# Shaping a minibinder against a DUF3052 protein

Target, a DUF3052 family protein from Caulobacteraceae: MAVVSTKSRMDKIGVKGGMRVAVMGVKDPTLSAELAEQGAVPVAELGNLDILFYAADSAEALARIDALVPMLADKGALWVVSAKGKSAIVKGAEVIEAAKAKGLIDNKVVAFSPTHSSLRFTRAKVAAPDPAEG

Starting binder, 85 residues: HLYNDDDVDWPFLQGIFRRVFRRTMRREGLAGLVTESDFIDVFIDVREEIEDPGVFRSEEDLMRATVRVFLELLEEFVREVKAAQ

A model of the two together, with the target as the first chain:
Amino acid sequence: MAVVSTKSRMDKIGVKGGMRVAVMGVKDPTLSAELAEQGAVPVAELGNLDILFYAADSAEALARIDALVPMLADKGALWVVSAKGKSAIVKGAEVIEAAKAKGLIDNKVVAFSPTHSSLRFTRAKVAAPDPAEG
Amino acid sequence: HLYNDDDVDWPFLQGIFRRVFRRTMRREGLAGLVTESDFIDVFIDVREEIEDPGVFRSEEDLMRATVRVFLELLEEFVREVKAAQ
């Protein structure tokens, strides 16, 4: 029997008071209320986001990830929500591949609901080219 | 350090589990039917099952649980691949 966490979904994801959060395409009955209880600031302007929740339910949704990257604050996270199971149209490996192609790296997994997983992506750290050291 | 997701060396575990996955596929005669993406999906499922490392009392308990979950999911994956043949 797996050990069960007592942390809320908001705590596992790391939603904190004052964060700028947007939700795109995620159809989850309690997410809005949970965000509000955590003190997140829902925003209509899709820029400088601390967290963006995004539903990846199709190949077309994966293709649009590049348009989401500019919406994130420098340390902002894209949380991609996708269906679980072997019959899922979009698989987690595909989400990771698509996000990596756009300069993101995966660094956390949270069970979003009984039917969906969520994967956290942030910008890959790209070192500026260094001068040759002699 | 306290046990949280940042404290778990997931890249290290991923490497170990990938090696076990590939060896298992070869032993079962399935190496030509599986891909790295299949392994990544299994590893994602492991991480989802172990989503809050802080519930474990020790690193040893966390490691045992993680390995147990991986082996169970690996067995299930092998059965699924064989059934699809």

The target's site includes a helical patch from Gly92 to Glu97, a strand from Asp106 to Ala111, the N-terminal tail and several lysines. The binder meets it mainly with its second helix and the following loop. All structures and outcomes here are computed, with none measured in an experiment.

Each design is made from, and compared with, the working design, the best so far. Mutated residues always belong to the binder, and the partners they touch belong to the target.

## Along the second helix

Q: In helix 2, Glu48 salt-bridges Lys84, hydrogen-bonds to Ser117 and rests against Val109 and Ala111. Glu51 pairs with Lys12 and bonds to the Ala111 backbone. Is Glu48→Lys with Glu51→Trp expected to enhance or reduce affinity?

A: It is expected to reduce it greatly. No reliable bound arrangement emerges. Putting a positive charge and a bulky ring where acids met lysines plausibly explains this, though the two effects cannot be separated.

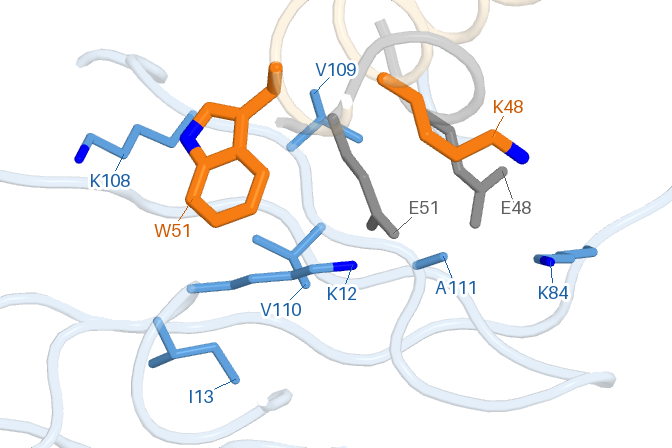
Glu48→Lys and Glu51→Trp near target Lys12, Lys84 and Val109, with old side chains gray, new ones orange and target residues blue. Each close-up shows one of several predicted models, with close polar atoms joined by dashes; the description keeps to bonds found in a majority of the models.

Q: Asp41, in helix 2, only grazes Lys91, Gly92 and Ala93. What is the predicted binding verdict on Asp41→Arg?

A: Unfavorable, with weaker binding predicted. The arginine lies against Lys86, and a long cation may be unwelcome among the target's lysines.

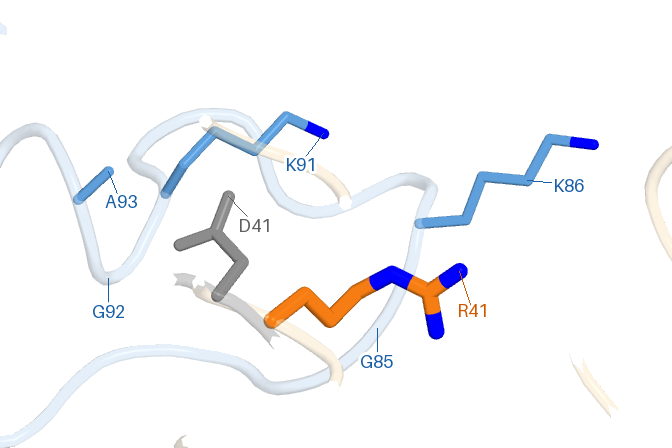
Asp41→Arg with target Lys86, Lys91, Gly92 and Ala93.

Q: Glu51 engages Lys12 and Ala111, while Val69 in helix 3 has no steady partner. Will the modelled target be bound less tightly after Glu51→Asn and Val69→Ile?

A: No, the prediction is more tightly, and this becomes the working design. Asn51 hydrogen-bonds to the Val109 backbone, and Ile69 makes no lasting contact. Binder Asp52 now salt-bridges target Lys12, and binder Asp5 and Asp6 pair with target Lys108, though binder Phe56 leaves target Val3. A short amide may suit the strand while freeing Lys12 for a neighbor, but Ile69 could also contribute indirectly.

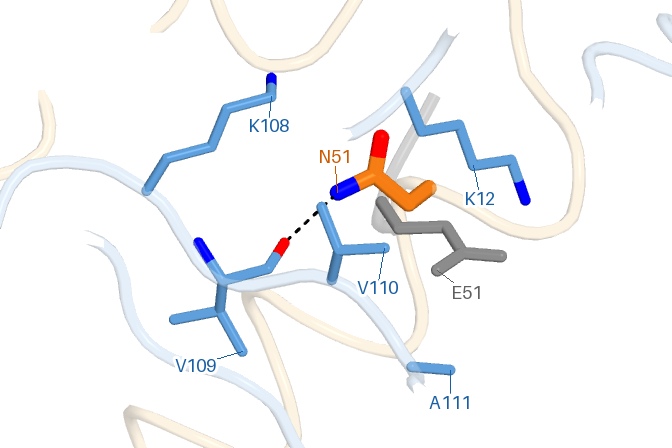
Glu51→Asn with target Lys12, Val109 and Ala111.

## The loops and the central strand

Q: Loop residues Asp5 and Phe56 meet Lys108 and Ala2 respectively, and Ile40 in helix 2 rests on Ala93. With Asp5→Phe, Ile40→Leu and Phe56→Trp, is binding predicted to be tighter than in the working design?

A: No, it is predicted to be less tight. Leu40 keeps Ala93, and Trp56 touches both Met1 and Ala2. Phe5 lies against Lys108 but cannot form a salt bridge, one possible cost among these mutations.

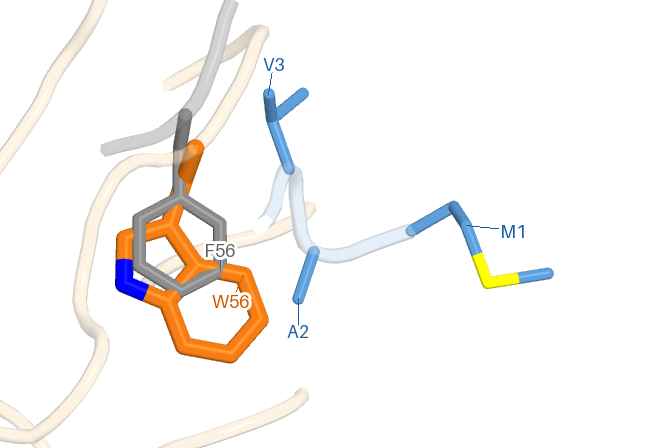
Phe56→Trp with target Met1, Ala2 and Val3.

Q: Ile44, in helix 2, nestles against Gly92, Ile96 and Val109, a turn from Glu48 and its bonds to Lys84 and Ser117. Would Ile44→Val and Glu48→Val make the modelled complex more or less stable?

A: Much less stable in the model. Val44 hardly reaches Ile96, and Val48 retains only Ala111. The salt bridges from binder Asp5 and Arg47 also disappear. New contacts from binder Asn51 and Glu80 do not compensate, probably because both nonpolar packing and polar anchoring have suffered.

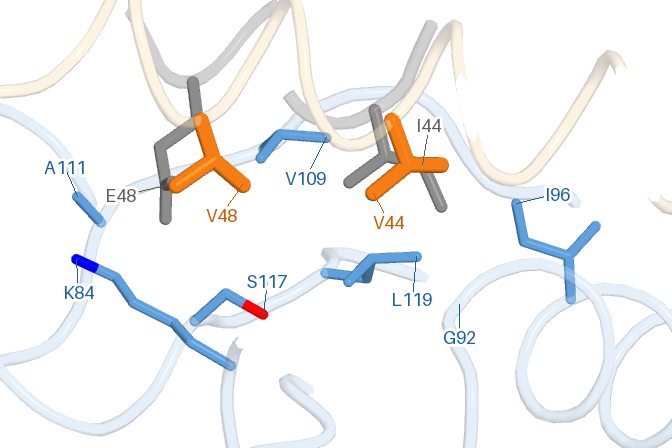
Ile44→Val and Glu48→Val with target Lys84, Ile96, Val109 and Ala111.

Q: Asp5 pairs with Lys108, and Asn51 bonds to the Val109 backbone. Loop residue Val55 touches Val3 and Ser5, with a backbone hydrogen bond to Val3. Should Asp5→Glu, Asn51→Glu and Val55→Glu be considered a predicted downgrade?

A: Yes, a downgrade. Glu5 only brushes Lys108, Glu51 lies against Lys12 without the strand bond, and Glu55 has no steady partner. Complementary charge seems insufficient without suitable geometry, although no single mutation can be blamed.

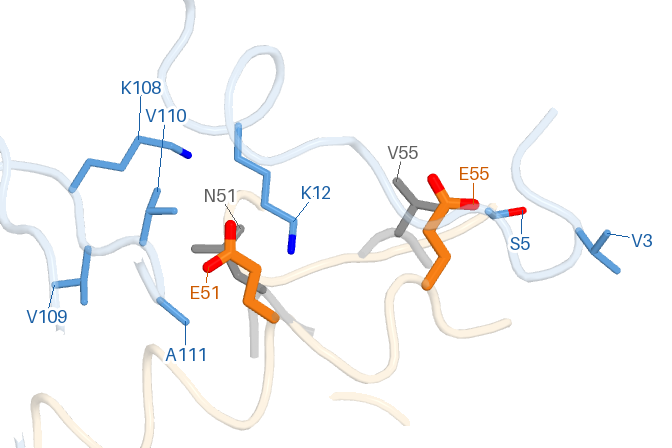
Asn51→Glu and Val55→Glu with target Val3, Ser5, Lys12 and Val109.

Q: Ile44 and its helix neighbor Arg47 both touch Val109. Arg47 also salt-bridges Asp106 and bonds to the Asn107 backbone. Is Ile44→Val with Arg47→Leu expected to enhance or reduce affinity?

A: A large reduction is expected, and the binder finds no dependable placement. Leucine cannot make arginine's polar bonds, and valine may underfill the nonpolar patch. Both designs with Val44 fare very poorly, but each carries another mutation.

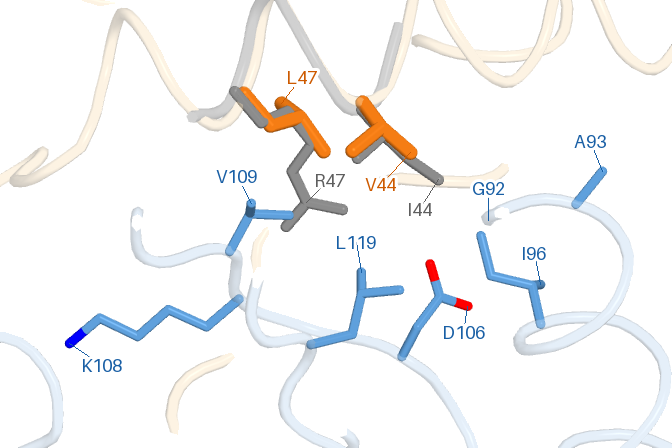
Ile44→Val and Arg47→Leu with target Ile96, Asp106 and Val109.

## The target's helical patch

Q: In the working design, Asp41 hydrogen-bonds to the backbone of Gly92 and Ala93. What is the computed binding verdict on Asp41→Asn?

A: Indifferent, with no real change predicted, so Asp41 stays. Asparagine makes the same bonds, suggesting that a short hydrogen-bonding side chain matters more here than negative charge.

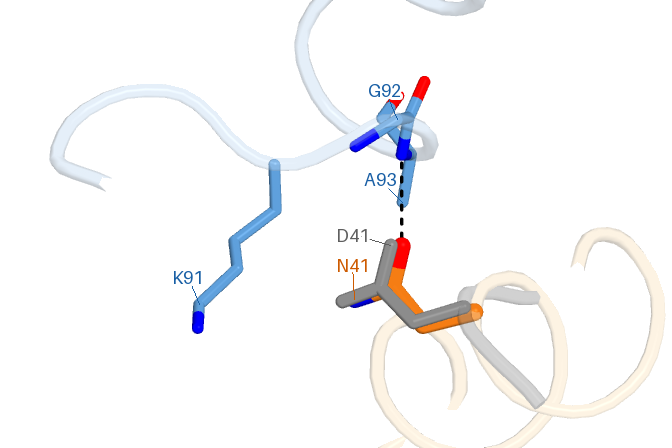
Asp41→Asn with target Lys91, Gly92 and Ala93.

Q: Ser37, in helix 2, makes only glancing contact with Ala93. Is the target predicted to be bound less tightly after Ser37→Lys?

A: No, more tightly in the model, and Lys37 joins the working design. It lies against Ala93 and salt-bridges Glu97. Its length likely provides both a hydrocarbon stem for packing and the reach to meet the acid.

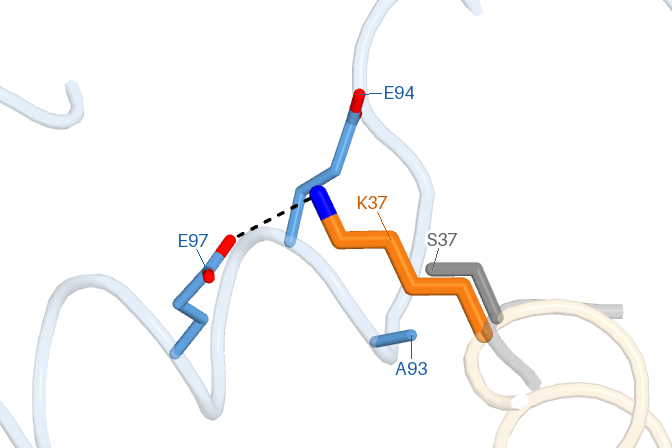
Ser37→Lys with target Ala93, Glu94 and Glu97.

Q: Asp41 bonds to Gly92 and Ala93. Pro53, late in helix 2, skims the target's tail, while Val55 packs against and backbone-bonds to Val3. Do Asp41→Asn, Pro53→Met and Val55→Glu give tighter predicted binding than the working design?

A: Yes, tighter binding is predicted, and all three are carried forward. Asn41 keeps its bonds and adds contact with Lys91, Met53 still only skims the tail, and Glu55 keeps just the backbone bond. Binder Asn51 also settles against target Val110. These contacts do not clearly explain the gain: Asn41 alone was neutral earlier, and Glu55 appeared in a poorer design.

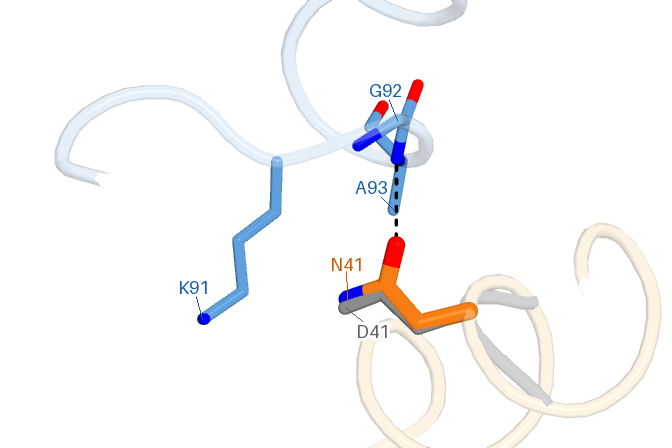
Asp41→Asn, one of this design's mutations, with target Lys91, Gly92 and Ala93.

Q: Asn41 bonds to Gly92 and Ala93, Glu48 to Lys84 and Ser117, and Phe56 touches Ala2. Would Asn41→Tyr, Glu48→Tyr and Phe56→Tyr make the predicted complex more or less stable?

A: Far less stable, with no convincing complex predicted. Rings at 41 and 48 may crowd spaces suited to smaller polar groups, though their separate effects are unknown.

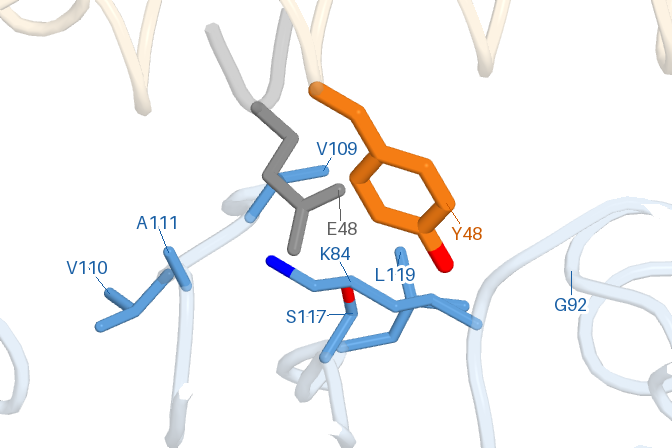
Glu48→Tyr with target Lys84, Val109, Ala111 and Ser117.

## The target's tail and surrounding charges

Q: Glu55 shares a backbone hydrogen bond with Val3, and Asp61 in helix 3 bonds to the Met1 backbone. Is Glu55→Tyr with Asp61→Tyr a predicted downgrade?

A: No, essentially a lateral move, and it is not kept. Tyr55 makes backbone bonds to Val4 and Ser5, and both touches and hydrogen-bonds to Lys7. Tyr61 rests on Met1. The tail may be flexible enough to accept different partners with little net benefit.

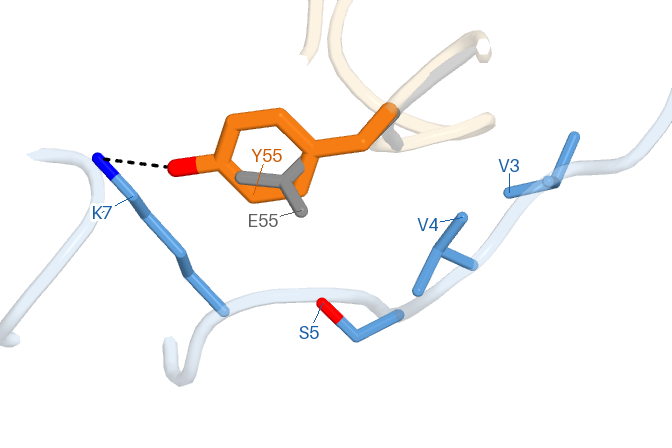
Glu55→Tyr with target Val3, Val4, Ser5 and Lys7.

Q: Loop residue Asp6 pairs with Lys108, Arg47 pairs with Asp106 and touches Val109, and Glu80 in helix 3 touches Lys86. Are Asp6→Glu, Arg47→Lys and Glu80→Tyr together expected to enhance or reduce affinity?

A: They are expected to do neither, so the working design stands. Glu6 and Tyr80 preserve the old contacts, while Lys47 keeps Val109 but loses Asp106. That salt bridge may be dispensable, or offset by new contacts from binder Leu2, Met53 and Glu55 to the target's tail.

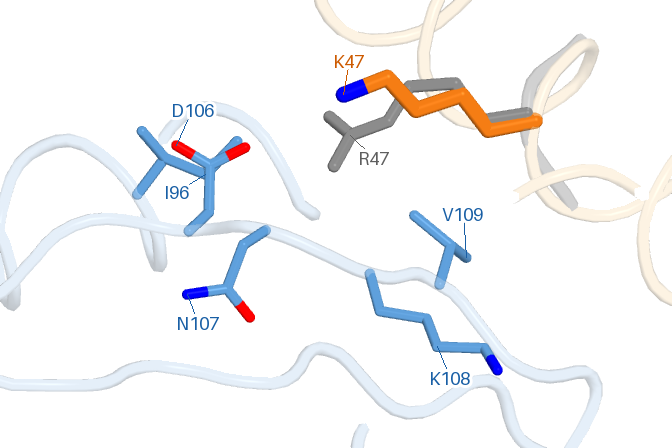
Arg47→Lys with target Asp106, Asn107 and Val109.

Q: Along helix 2, Asn41 bonds to Gly92 and Ala93, Asn51 touches Val110, and Asp52 salt-bridges Lys12. What is the predicted verdict on Asn41→Met, Asn51→Tyr and Asp52→Ala?

A: Strongly unfavorable, with much weaker binding predicted. Met41 touches the same patch without hydrogen bonds, Tyr51 spreads over Lys12, Val110 and Ala111, and Ala52 has no steady partner. Binder Ile44 also loses target Val109. The added bulk apparently cannot replace the lost polar bonds and may disturb the helix's seating.

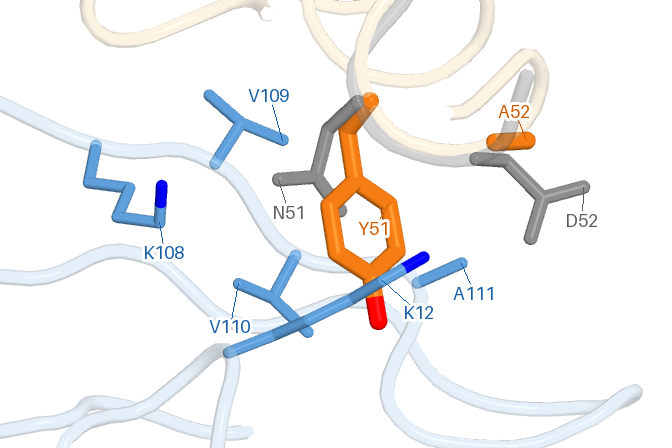
Asn51→Tyr and Asp52→Ala with target Lys12, Val110 and Ala111.

Q: Asn51 sits against Val110. Will the modelled target be bound less tightly after Asn51→Val alone?

A: Yes, less tightly, by prediction. Valine scarcely meets Lys12, Val109 or Val110. Its branched, nonpolar shape probably fits beside the strand less well than the amide does.

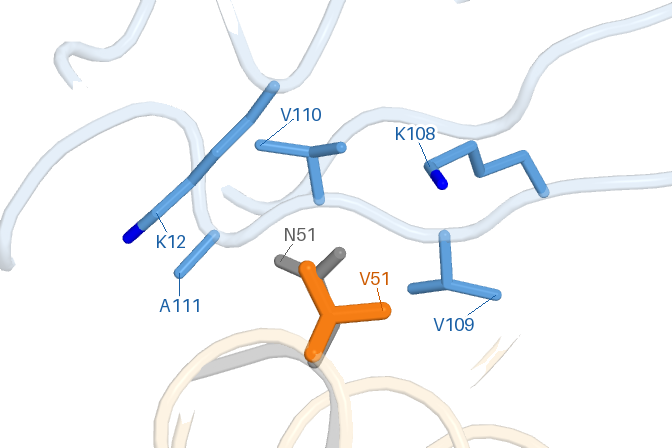
Asn51→Val with target Lys12, Val109 and Val110.

Q: Glu80 lies against Lys86. Is the Glu80→Asp design predicted to bind more tightly than the working design?

A: No, about as tightly, and Glu80 stays. Asp80 does form a salt bridge with Lys86, but a peripheral pair may gain little over contact with water.

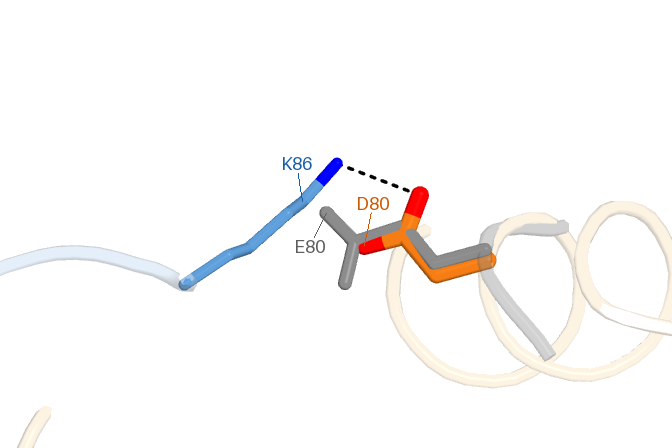
Glu80→Asp with target Lys86.

## What this target wants

The best design carries Ser37→Lys, Asp41→Asn, Glu51→Asn, Pro53→Met, Val55→Glu and Val69→Ile. It has a confidently modelled interface and is predicted to bind far better than the starting binder.

Its sequence: HLYNDDDVDWPFLQGIFRRVFRRTMRREGLAGLVTEKDFINVFIDVREEINDMGEFRSEEDLMRATVRIFLELLEEFVREVKAAQ

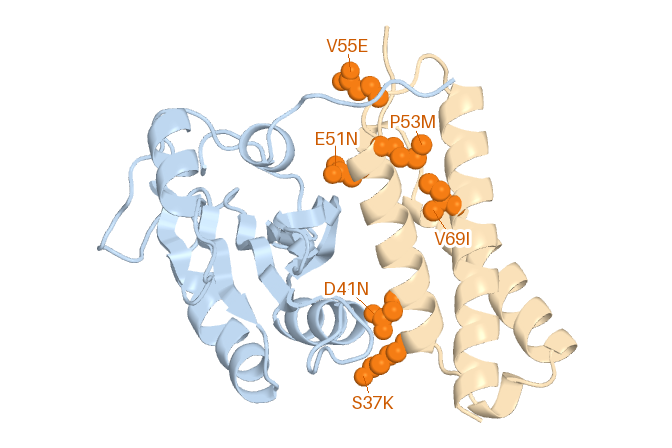
The whole final complex, with the target pale blue, the binder pale orange and side chains that differ from the start as orange spheres.

The predictions favor a second helix that combines nonpolar packing with well-placed polar groups. Binder Ile40 covers target Ala93, and Ile44 spans target Gly92, Ile96 and Val109. Binder Glu48 meets target Lys84 and Ser117. Every design altering 44 or 48 fares much worse, though always with other mutations present.

Single mutations give the clearest guidance. They favor lysine over serine at binder position 37, reaching target Glu97; aspartate or asparagine over arginine at 41, bonding to the target backbone; and asparagine over valine at 51.

Combined mutations suggest keeping a long basic residue at binder position 47, aspartate at 52 for target Lys12, and acids at 5 and 6 for target Lys108. Positions 55, 61 and 80 appear tolerant. The predictions argue against shrinking Ile44, placing positive charge beside the target's lysines, and trading the helix's polar contacts for bulky or nonpolar side chains.